# Fitting a minibinder to a Streptomonospora effector binding domain

The site posed a problem of mixed chemistry. Its strands displayed aromatic and aliphatic side chains beside charged ones, with polar loops nearby, so a binder had to cover nonpolar surface without leaving buried polar groups unpaired. The target was the effector binding domain of a bacterial transcription activator from Streptomonospora.

Target sequence: MTSGPKHEVRAEQPYVAIPTKVTPREWGKAAALVTEVQDWLGAKCLSPAGPPFFRYWVIGGGDREHIMEVGAPVNGVPVGDGRVVPGTLPGGDYVTLVHKGDPERIDGAHEVLQDWAAGQGLAWIHRGTGANEVWGGRFEFYLSDPVRARKDACEVEIAYLVRNADTCAG

Starting binder, a helical protein of 72 residues: MSIEELAREINEAYEEIEAPGGPGLSNAETLYMIFEDLYEEYLAAPEEFDEEEVREIFEFILEELREILRRQ

Co-folded model of the target and the binder:
């Protein structure tokens, strides 16, 4: 790991994505959707504006599915088609950490980032708690191709939309 | 608002977003997926849920859909 956690401001960024529900064991199904989104953009003669990503809205576990989007940022949003839909990465404060290694072992990096954010007086933006918690911005940006890269060479940037911990969520 | 009233309002807002000439950039599809999944589970076993938490989440979803409708 060449970098530790960071706190930075990011601009709002349009994207296209496929909304999906997969369990943690079905990571490969979500990873295959990266190719589908890239092919969809290619069929429209468009290039992504940055790395493909998973956006987790609700975190699953065991047999419970994540509710998530698999997407790619864009500079101009094409008309969606019911399967590929438009979306927006929220602008604001983010904490980030780059995970190197097997993408399926990323939970430890999430824990490190969450603990670090708490130590900085920052909390992720969310509604609800526990199994029904809805995240305001929880992302994994795939900096290397998750299908083609060697597992020990995969790089994934974890990013959470955050605020000062004293702020009421809503 | 009751959970049932919030659900009705969410459905109405989502239908308006999908109408021809609706707003552009939006996360409406995913917000609606979250709503549908939680509401179906709630209706199947309401006693297993904290109703205030469900209400909080539905209020958030409705607020987000209404903000999408307000954008120019």
């Amino acid at each position: 790991m060449t970098s530790g956690p960071k706190h930075e401001v990011r601009a709002e960024q349009p994207y296209v994505a496929i909304p999906t529900k997969v369990t943690p064991r079905e990571w490969g199904k979500a990873a295959a959707l990266v190719t589908e989104v890239q092919d969809w953009l290619g069929a429209k003669c468009l290039s992504p504006a940055g790395p493909p990503f998973f956006r987790y809205w609700v975190i699953g576990g065991g047999d419970r599915e994540h509710i998530m989007e698999v997407g790619a940022p864009v500079n101009g949003v094409p008309v969606g088609d019911g399967r590929v839909v438009p979306g927006t990465l929220p602008g604001g404060d983010y904490v980030t950490l780059v995970h190197k290694g097997d993408p399926e072992r990323i939970d430890g990096a999430h824990e490190v980032l969450q603990d670090w954010a708490a130590g900085q007086g920052l909390a992720w933006i969310h509604r609800g708690t526990g199994a029904n918690e809805v995240w305001g911005g929880r992302f994994e940006f795939y900096l290397s191709d998750p299908v083609r890269a060697r597992k020990d060479a995969c790089e994934v940037e974890i990013a959470y939309l955050v605020r000062n911990a004293d702020t009421c969520a809503g | 608002m009751s959970i049932e009233e919030l659900a009705r309002e969410i459905n109405e807002a989502y239908e308006e977003i999908e109408a021809p000439g609706g707003p552009g950039l939006s996360n409406a599809e995913t917000l609606y997926m979250i709503f549908e999944d939680l509401y179906e589970e709630y209706l199947a076993a309401p006693e297993e849920f904290d109703e205030e938490e469900v209400r909080e989440i539905f209020e958030f979803i409705l607020e987000e859909l209404r903000e999408i409708l307000r954008r120019q």

All structures and outcomes came from computational predictions, with nothing measured experimentally. Each candidate was made from the best design so far, the incumbent, and compared with it.

## 1. P23->A

The binder's P23 lay in a loop, without steady target contact. With P23->A, the design was predicted to bind better and became the incumbent. Alanine made no steady contact either, so the contacts did not explain the gain.

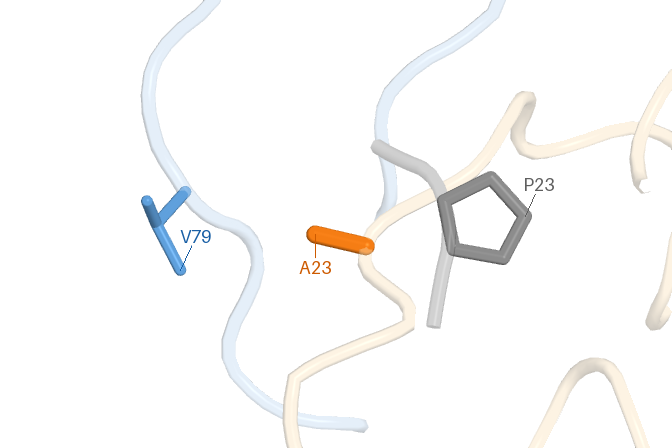
P23->A near target V79, with the old binder overlaid on the new pose, the old side chain gray, the new one orange and target residues blue. Dashes in these pictures mark polar contacts in a single prediction; the text goes by what most predictions agree on, which may be fewer bonds.

## 2. M33->L/I57->N

In the binder's second helix, M33 rested against target P19 and I67; in its third, I57 met target R127, G128, N132 and V134. The pair was expected to hurt greatly and was dropped. L33 kept methionine's partners and added target K21, whereas N57 traded its packing for a hydrogen bond to the target's T129 backbone. Binder E53 also lost hold of that loop. Lost nonpolar packing was a plausible cause, though neither substitution was isolated.

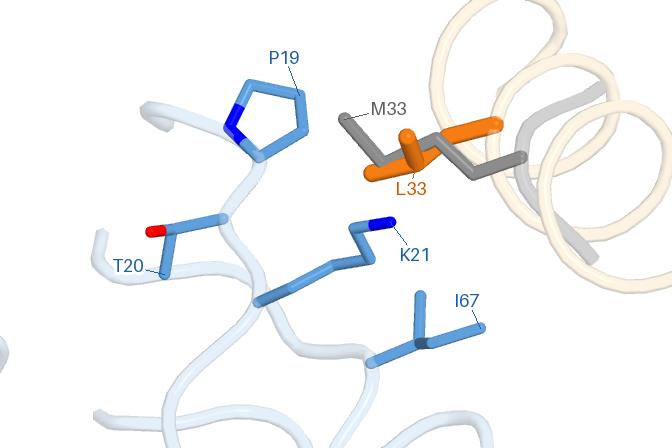
M33->L among target P19, T20, K21 and I67.

## 3. E15->R/P20->G

Neither E15 nor P20, both in the binder's first helix, touched the target consistently. The candidate was more likely to bind, by the model, and both substitutions were kept. The new residues also lacked steady contacts, but binder L25 gained packing with target V85 and a backbone hydrogen bond to P86, and binder N27 reached target G87. Binder T30 lost its hydrogen bond to target E69. The benefit was probably indirect, through a reseating of the second helix's start.

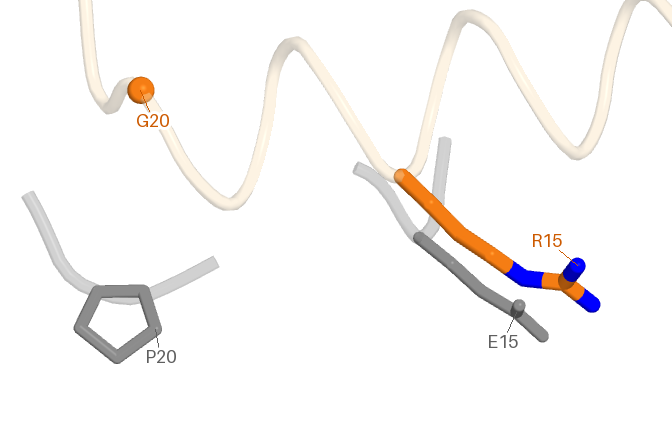
E15->R/P20->G, with no target residue close enough to draw.

## 4. A23->V/M33->S

By now, binder A23 touched target V77 and shared a backbone hydrogen bond with G87, while binder M33 covered target P19, K21 and I67. These substitutions were predicted to destabilize the complex and were discarded. V23 lost the backbone bond, and S33 offered only a hydrogen bond to target K21. The salt bridge from binder E41 to target R64 also disappeared. Either a branched loop residue or a shortened helix side chain could have been responsible.

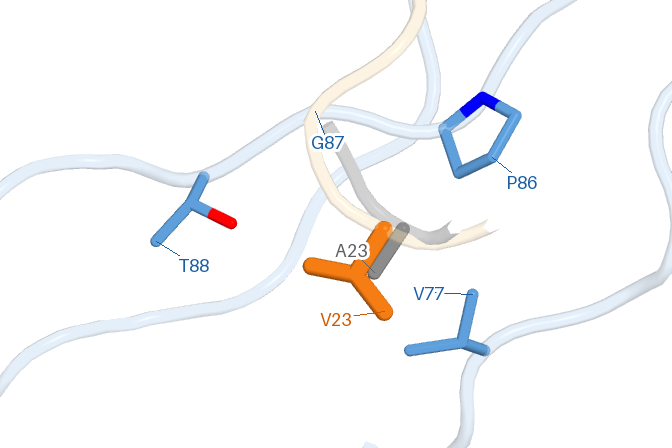
A23->V beside target V77, P86, G87 and T88.

## 5. I57->L

Binder I57 lay against target R127, G128 and N132. Swapping in leucine left predicted binding about the same, and the incumbent stayed. L57 touched target V134 instead, and binder L38 picked up target N132. The position appeared to tolerate a different nonpolar shape.

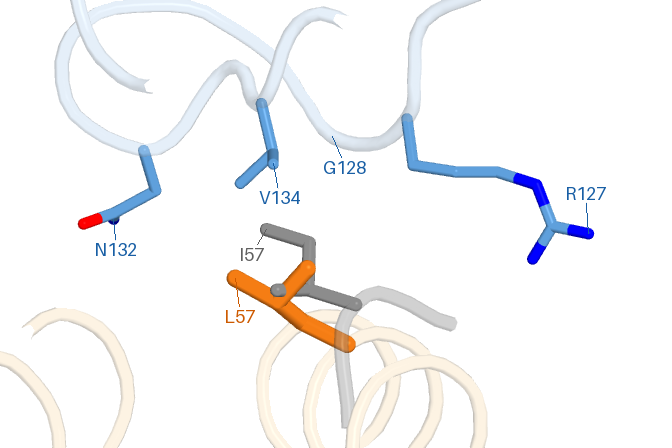
I57->L with target R127, G128, N132 and V134.

## 6. E29->I/T30->A/I34->V

Along the binder's second helix, E29 touched target P19, T30 met target W57 and E69, and I34 contacted target W57, V58, I67 and V134. Together the substitutions were predicted to stabilize the complex, and all were carried forward. Their partners persisted, except that V34 no longer reached W57; binder M33 also gained target T20. Removing charge and polarity beside nonpolar surface may have made burial cheaper, but no single substitution could be credited.

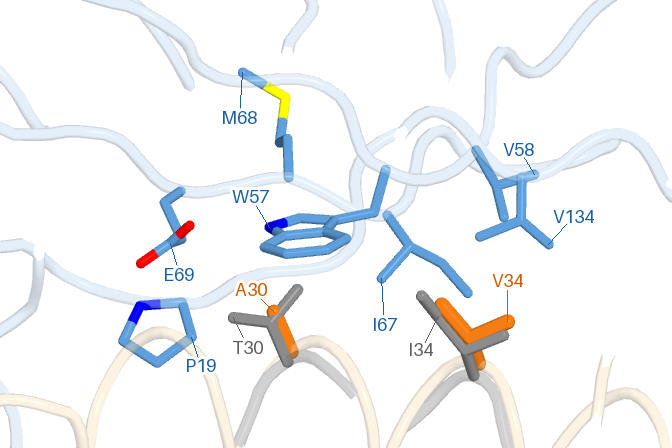
T30->A/I34->V facing target residues including W57, V58, I67, E69 and V134.

## 7. S26->N/E56->K/I57->R

Binder S26, early in the second helix, hydrogen-bonded to target E69, touched V85 and paired with the P86 backbone. Binder E56 grazed target R127, and binder I57 lay against the loop bearing it. The model found this candidate far less likely to bind, and it was rejected. It could not be placed reliably on the target, so no new contacts were available to explain the loss.

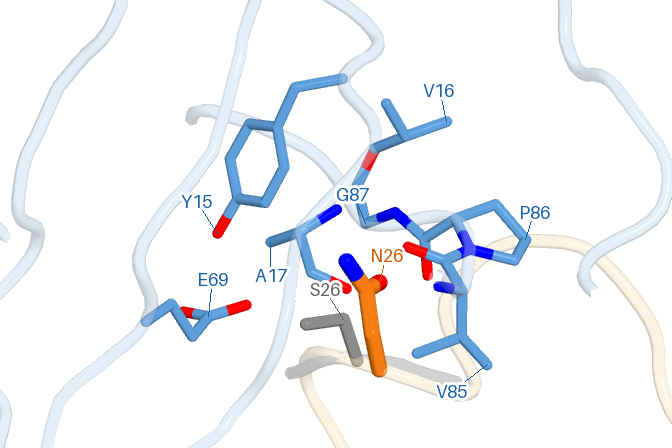
S26->N overlaid on the earlier pose, near target Y15, A17, E69, V85 and P86.

## 8. S26->T/E53->L

Binder S26 still engaged target E69, V85 and P86, while binder E53 touched target G128 and hydrogen-bonded to T129 and N132. Predicted binding worsened, leaving the incumbent in place. T26 preserved serine's bonds and added contact with target Y15 and A17, but L53 kept only target G128. Leucine's inability to form side-chain hydrogen bonds, crowding by threonine's methyl group, or both might have explained this.

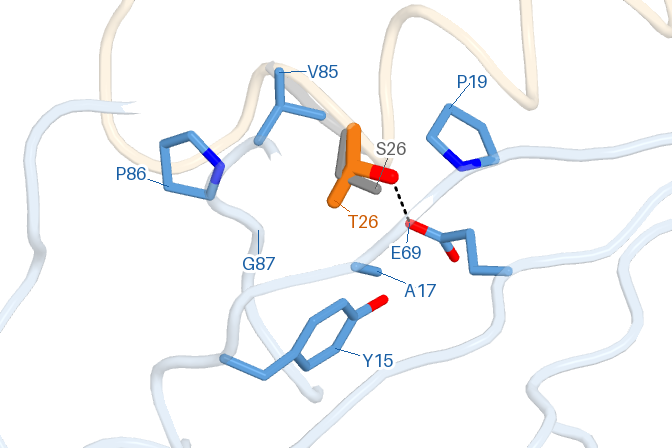
S26->T amid target Y15, A17, E69, V85 and P86.

## 9. A23->P/V34->I

This candidate restored two starting residues, where binder A23 met target V77 and G87 and binder V34 met target V58, I67 and V134. It was expected neither to help nor to hurt, and was not adopted. Proline, lacking an amide hydrogen, lost the backbone bond to G87, while isoleucine regained target W57. The effects may have cancelled, or both may have been small here.

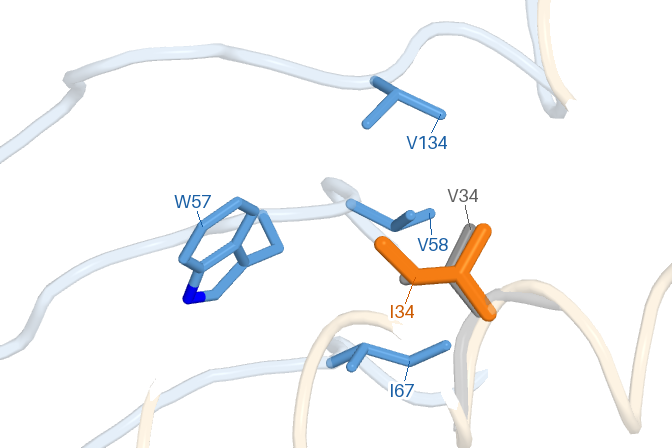
V34->I against target W57, V58, I67 and V134.

## 10. D37->E

D37, in the binder's second helix, formed a salt bridge with target K21. Lengthening it made little difference to predicted binding, and aspartate stayed. E37 lost the bridge and approached the like charge of target E65, suggesting that this bridge contributed little.

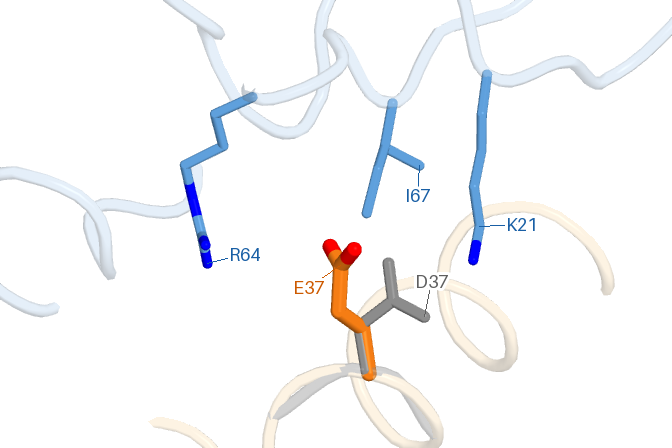
D37->E near target K21, R64 and I67.

## 11. S26->D/F49->L

Binder S26 hydrogen-bonded to target E69, whereas F49, in a binder loop, only brushed target N132. The pair was predicted to bind worse and was set aside. L49 remained marginal. D26 lost the hydrogen bond and put a negative charge beside E69, making repulsion the likelier, though unisolated, cause.

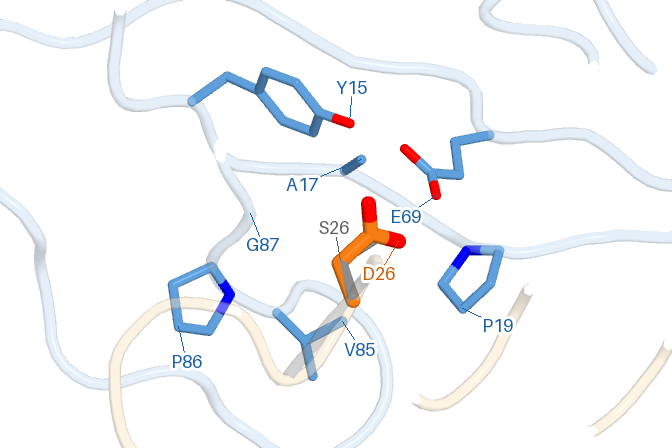
S26->D beside target A17, E69, V85 and P86.

## 12. S26->N

Here binder S26, the partner of target E69, V85 and P86, changed alone. Asparagine was predicted to destabilize the complex severely, so serine remained. N26 kept the hydrogen bonds and added target A17 and P19, but binder L25, N27 and M33 lost contact with target V85, G87 and T20, respectively. The larger side chain probably displaced its neighbours. It might also have sufficed to undo candidate 7.

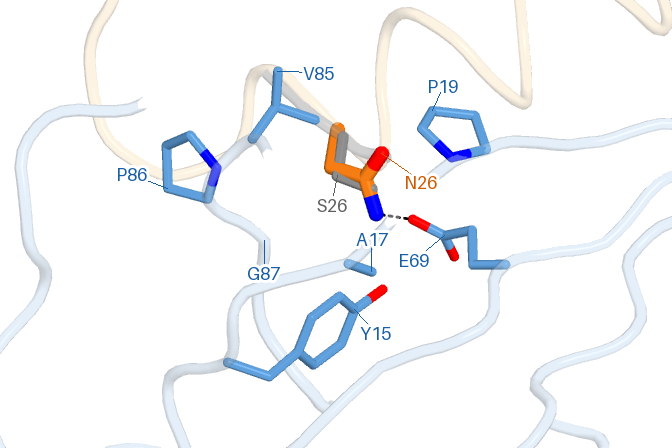
S26->N among target A17, P19, E69, V85 and P86.

## 13. F49->Y

Binder F49 made only glancing contact with target N132. With tyrosine, binding was about as likely by the model, and the incumbent stood. The contact stayed slight, as might be expected for a hydroxyl added at the interface's edge.

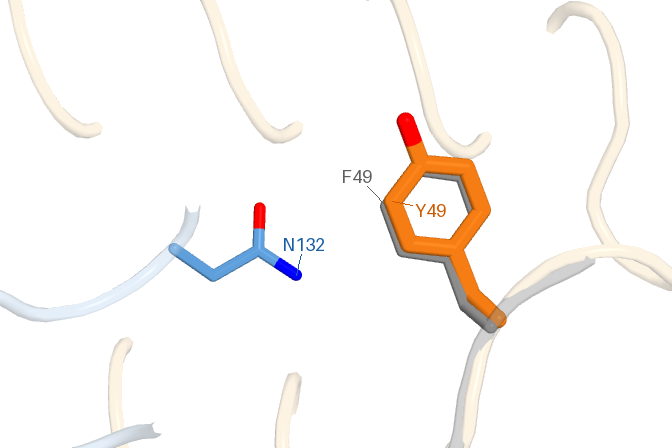
F49->Y next to target N132.

## 14. N27->E/I29->R/I57->E

Binder N27 hydrogen-bonded to target Y15, E69 and the T88 backbone. Binder I29 covered target P19, and binder I57 met target R127, G128, N132 and V134. The added charges were expected to hurt and were not retained. In a shifted pose, E27 touched target W57 and formed a salt bridge with R127, R29 stayed on P19, and E57 hydrogen-bonded to target T129. Binder A23 and L25 lost their backbone bonds to the target, and the new polar contacts apparently did not compensate.

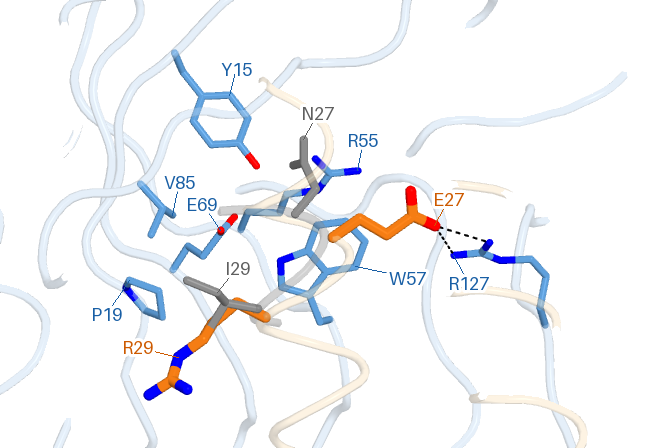
N27->E/I29->R with target Y15, P19, W57, E69 and R127.

## 15. A23->Y/L31->W/E53->S

Binder A23 engaged target V77 and G87, binder L31 leaned on target W57, and binder E53 held target G128, T129 and N132. Far worse binding was predicted, and the candidate was dropped. Y23 merely skimmed target E12 and T88, and S53 had no steady contact, although W31 added target V134. Losing anchors at separate loops probably outweighed that addition, though individual effects remained unresolved.

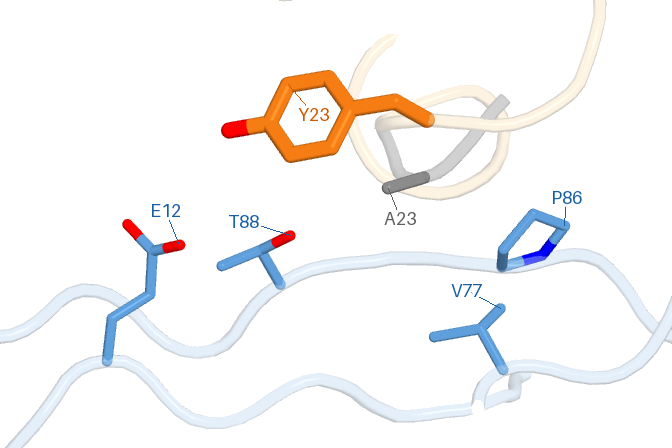
A23->Y near target E12, V77, P86 and T88.

## 16. N27->H

Binder N27 linked target Y15, E69 and the T88 backbone while touching G87. Histidine made binding less likely, by the model, and was rejected. H27 kept the bonds to Y15 and T88 and gained one to target R55, but lost E69 and G87. Asparagine's compact amide seemed to suit this network better than a ring.

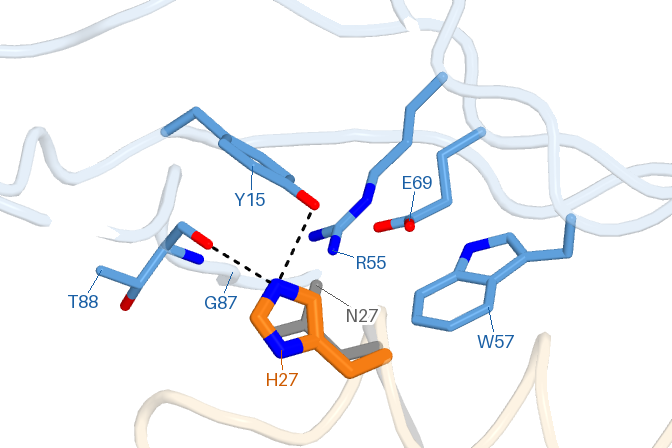
N27->H among target Y15, R55, E69, G87 and T88.

## The best design and what the predictions favored

Candidate 6 was the best overall, carrying E15->R/P20->G/P23->A/E29->I/T30->A/I34->V. It was predicted to bind far better than the start, with a confidently modelled interface.

Final sequence: MSIEELAREINEAYREIEAGGGAGLSNAIALYMVFEDLYEEYLAAPEEFDEEEVREIFEFILEELREILRRQ

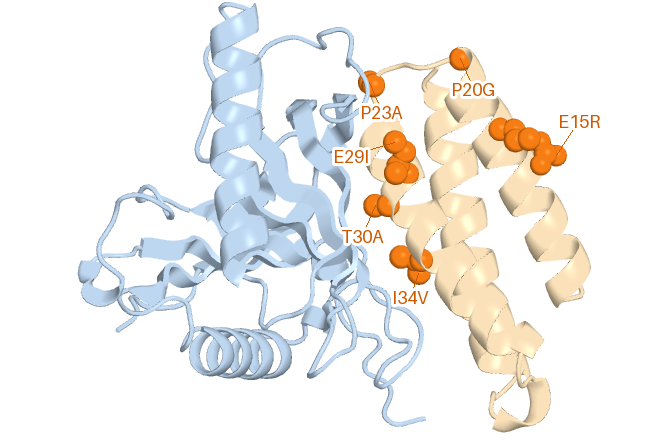
The final complex, with the target pale blue, the binder pale orange and side chains differing from the start as orange spheres.

The predictions favored a nonpolar face on the second helix, with binder I29, A30, L31, M33 and V34 covering target P19, W57, V58, I67 and V134. Beside it, binder A23, L25 and S26 made backbone hydrogen bonds with target P86 or G87. The clearest preferences were for serine at binder position 26 and asparagine at 27, both bonded to target E69. Every candidate that enlarged either fared worse.

On the binder's third helix, the predictions favored isoleucine or leucine at 57 and a hydrogen-bonding glutamate at 53, facing the target loop around T129. Binder positions 37 and 49 tolerated conservative changes. The features to avoid were bulk at 26 and histidine at 27 and, less certainly because they came in combinations, an acid beside target E69, large residues at 23, serine at 33, and polar or charged residues at 57.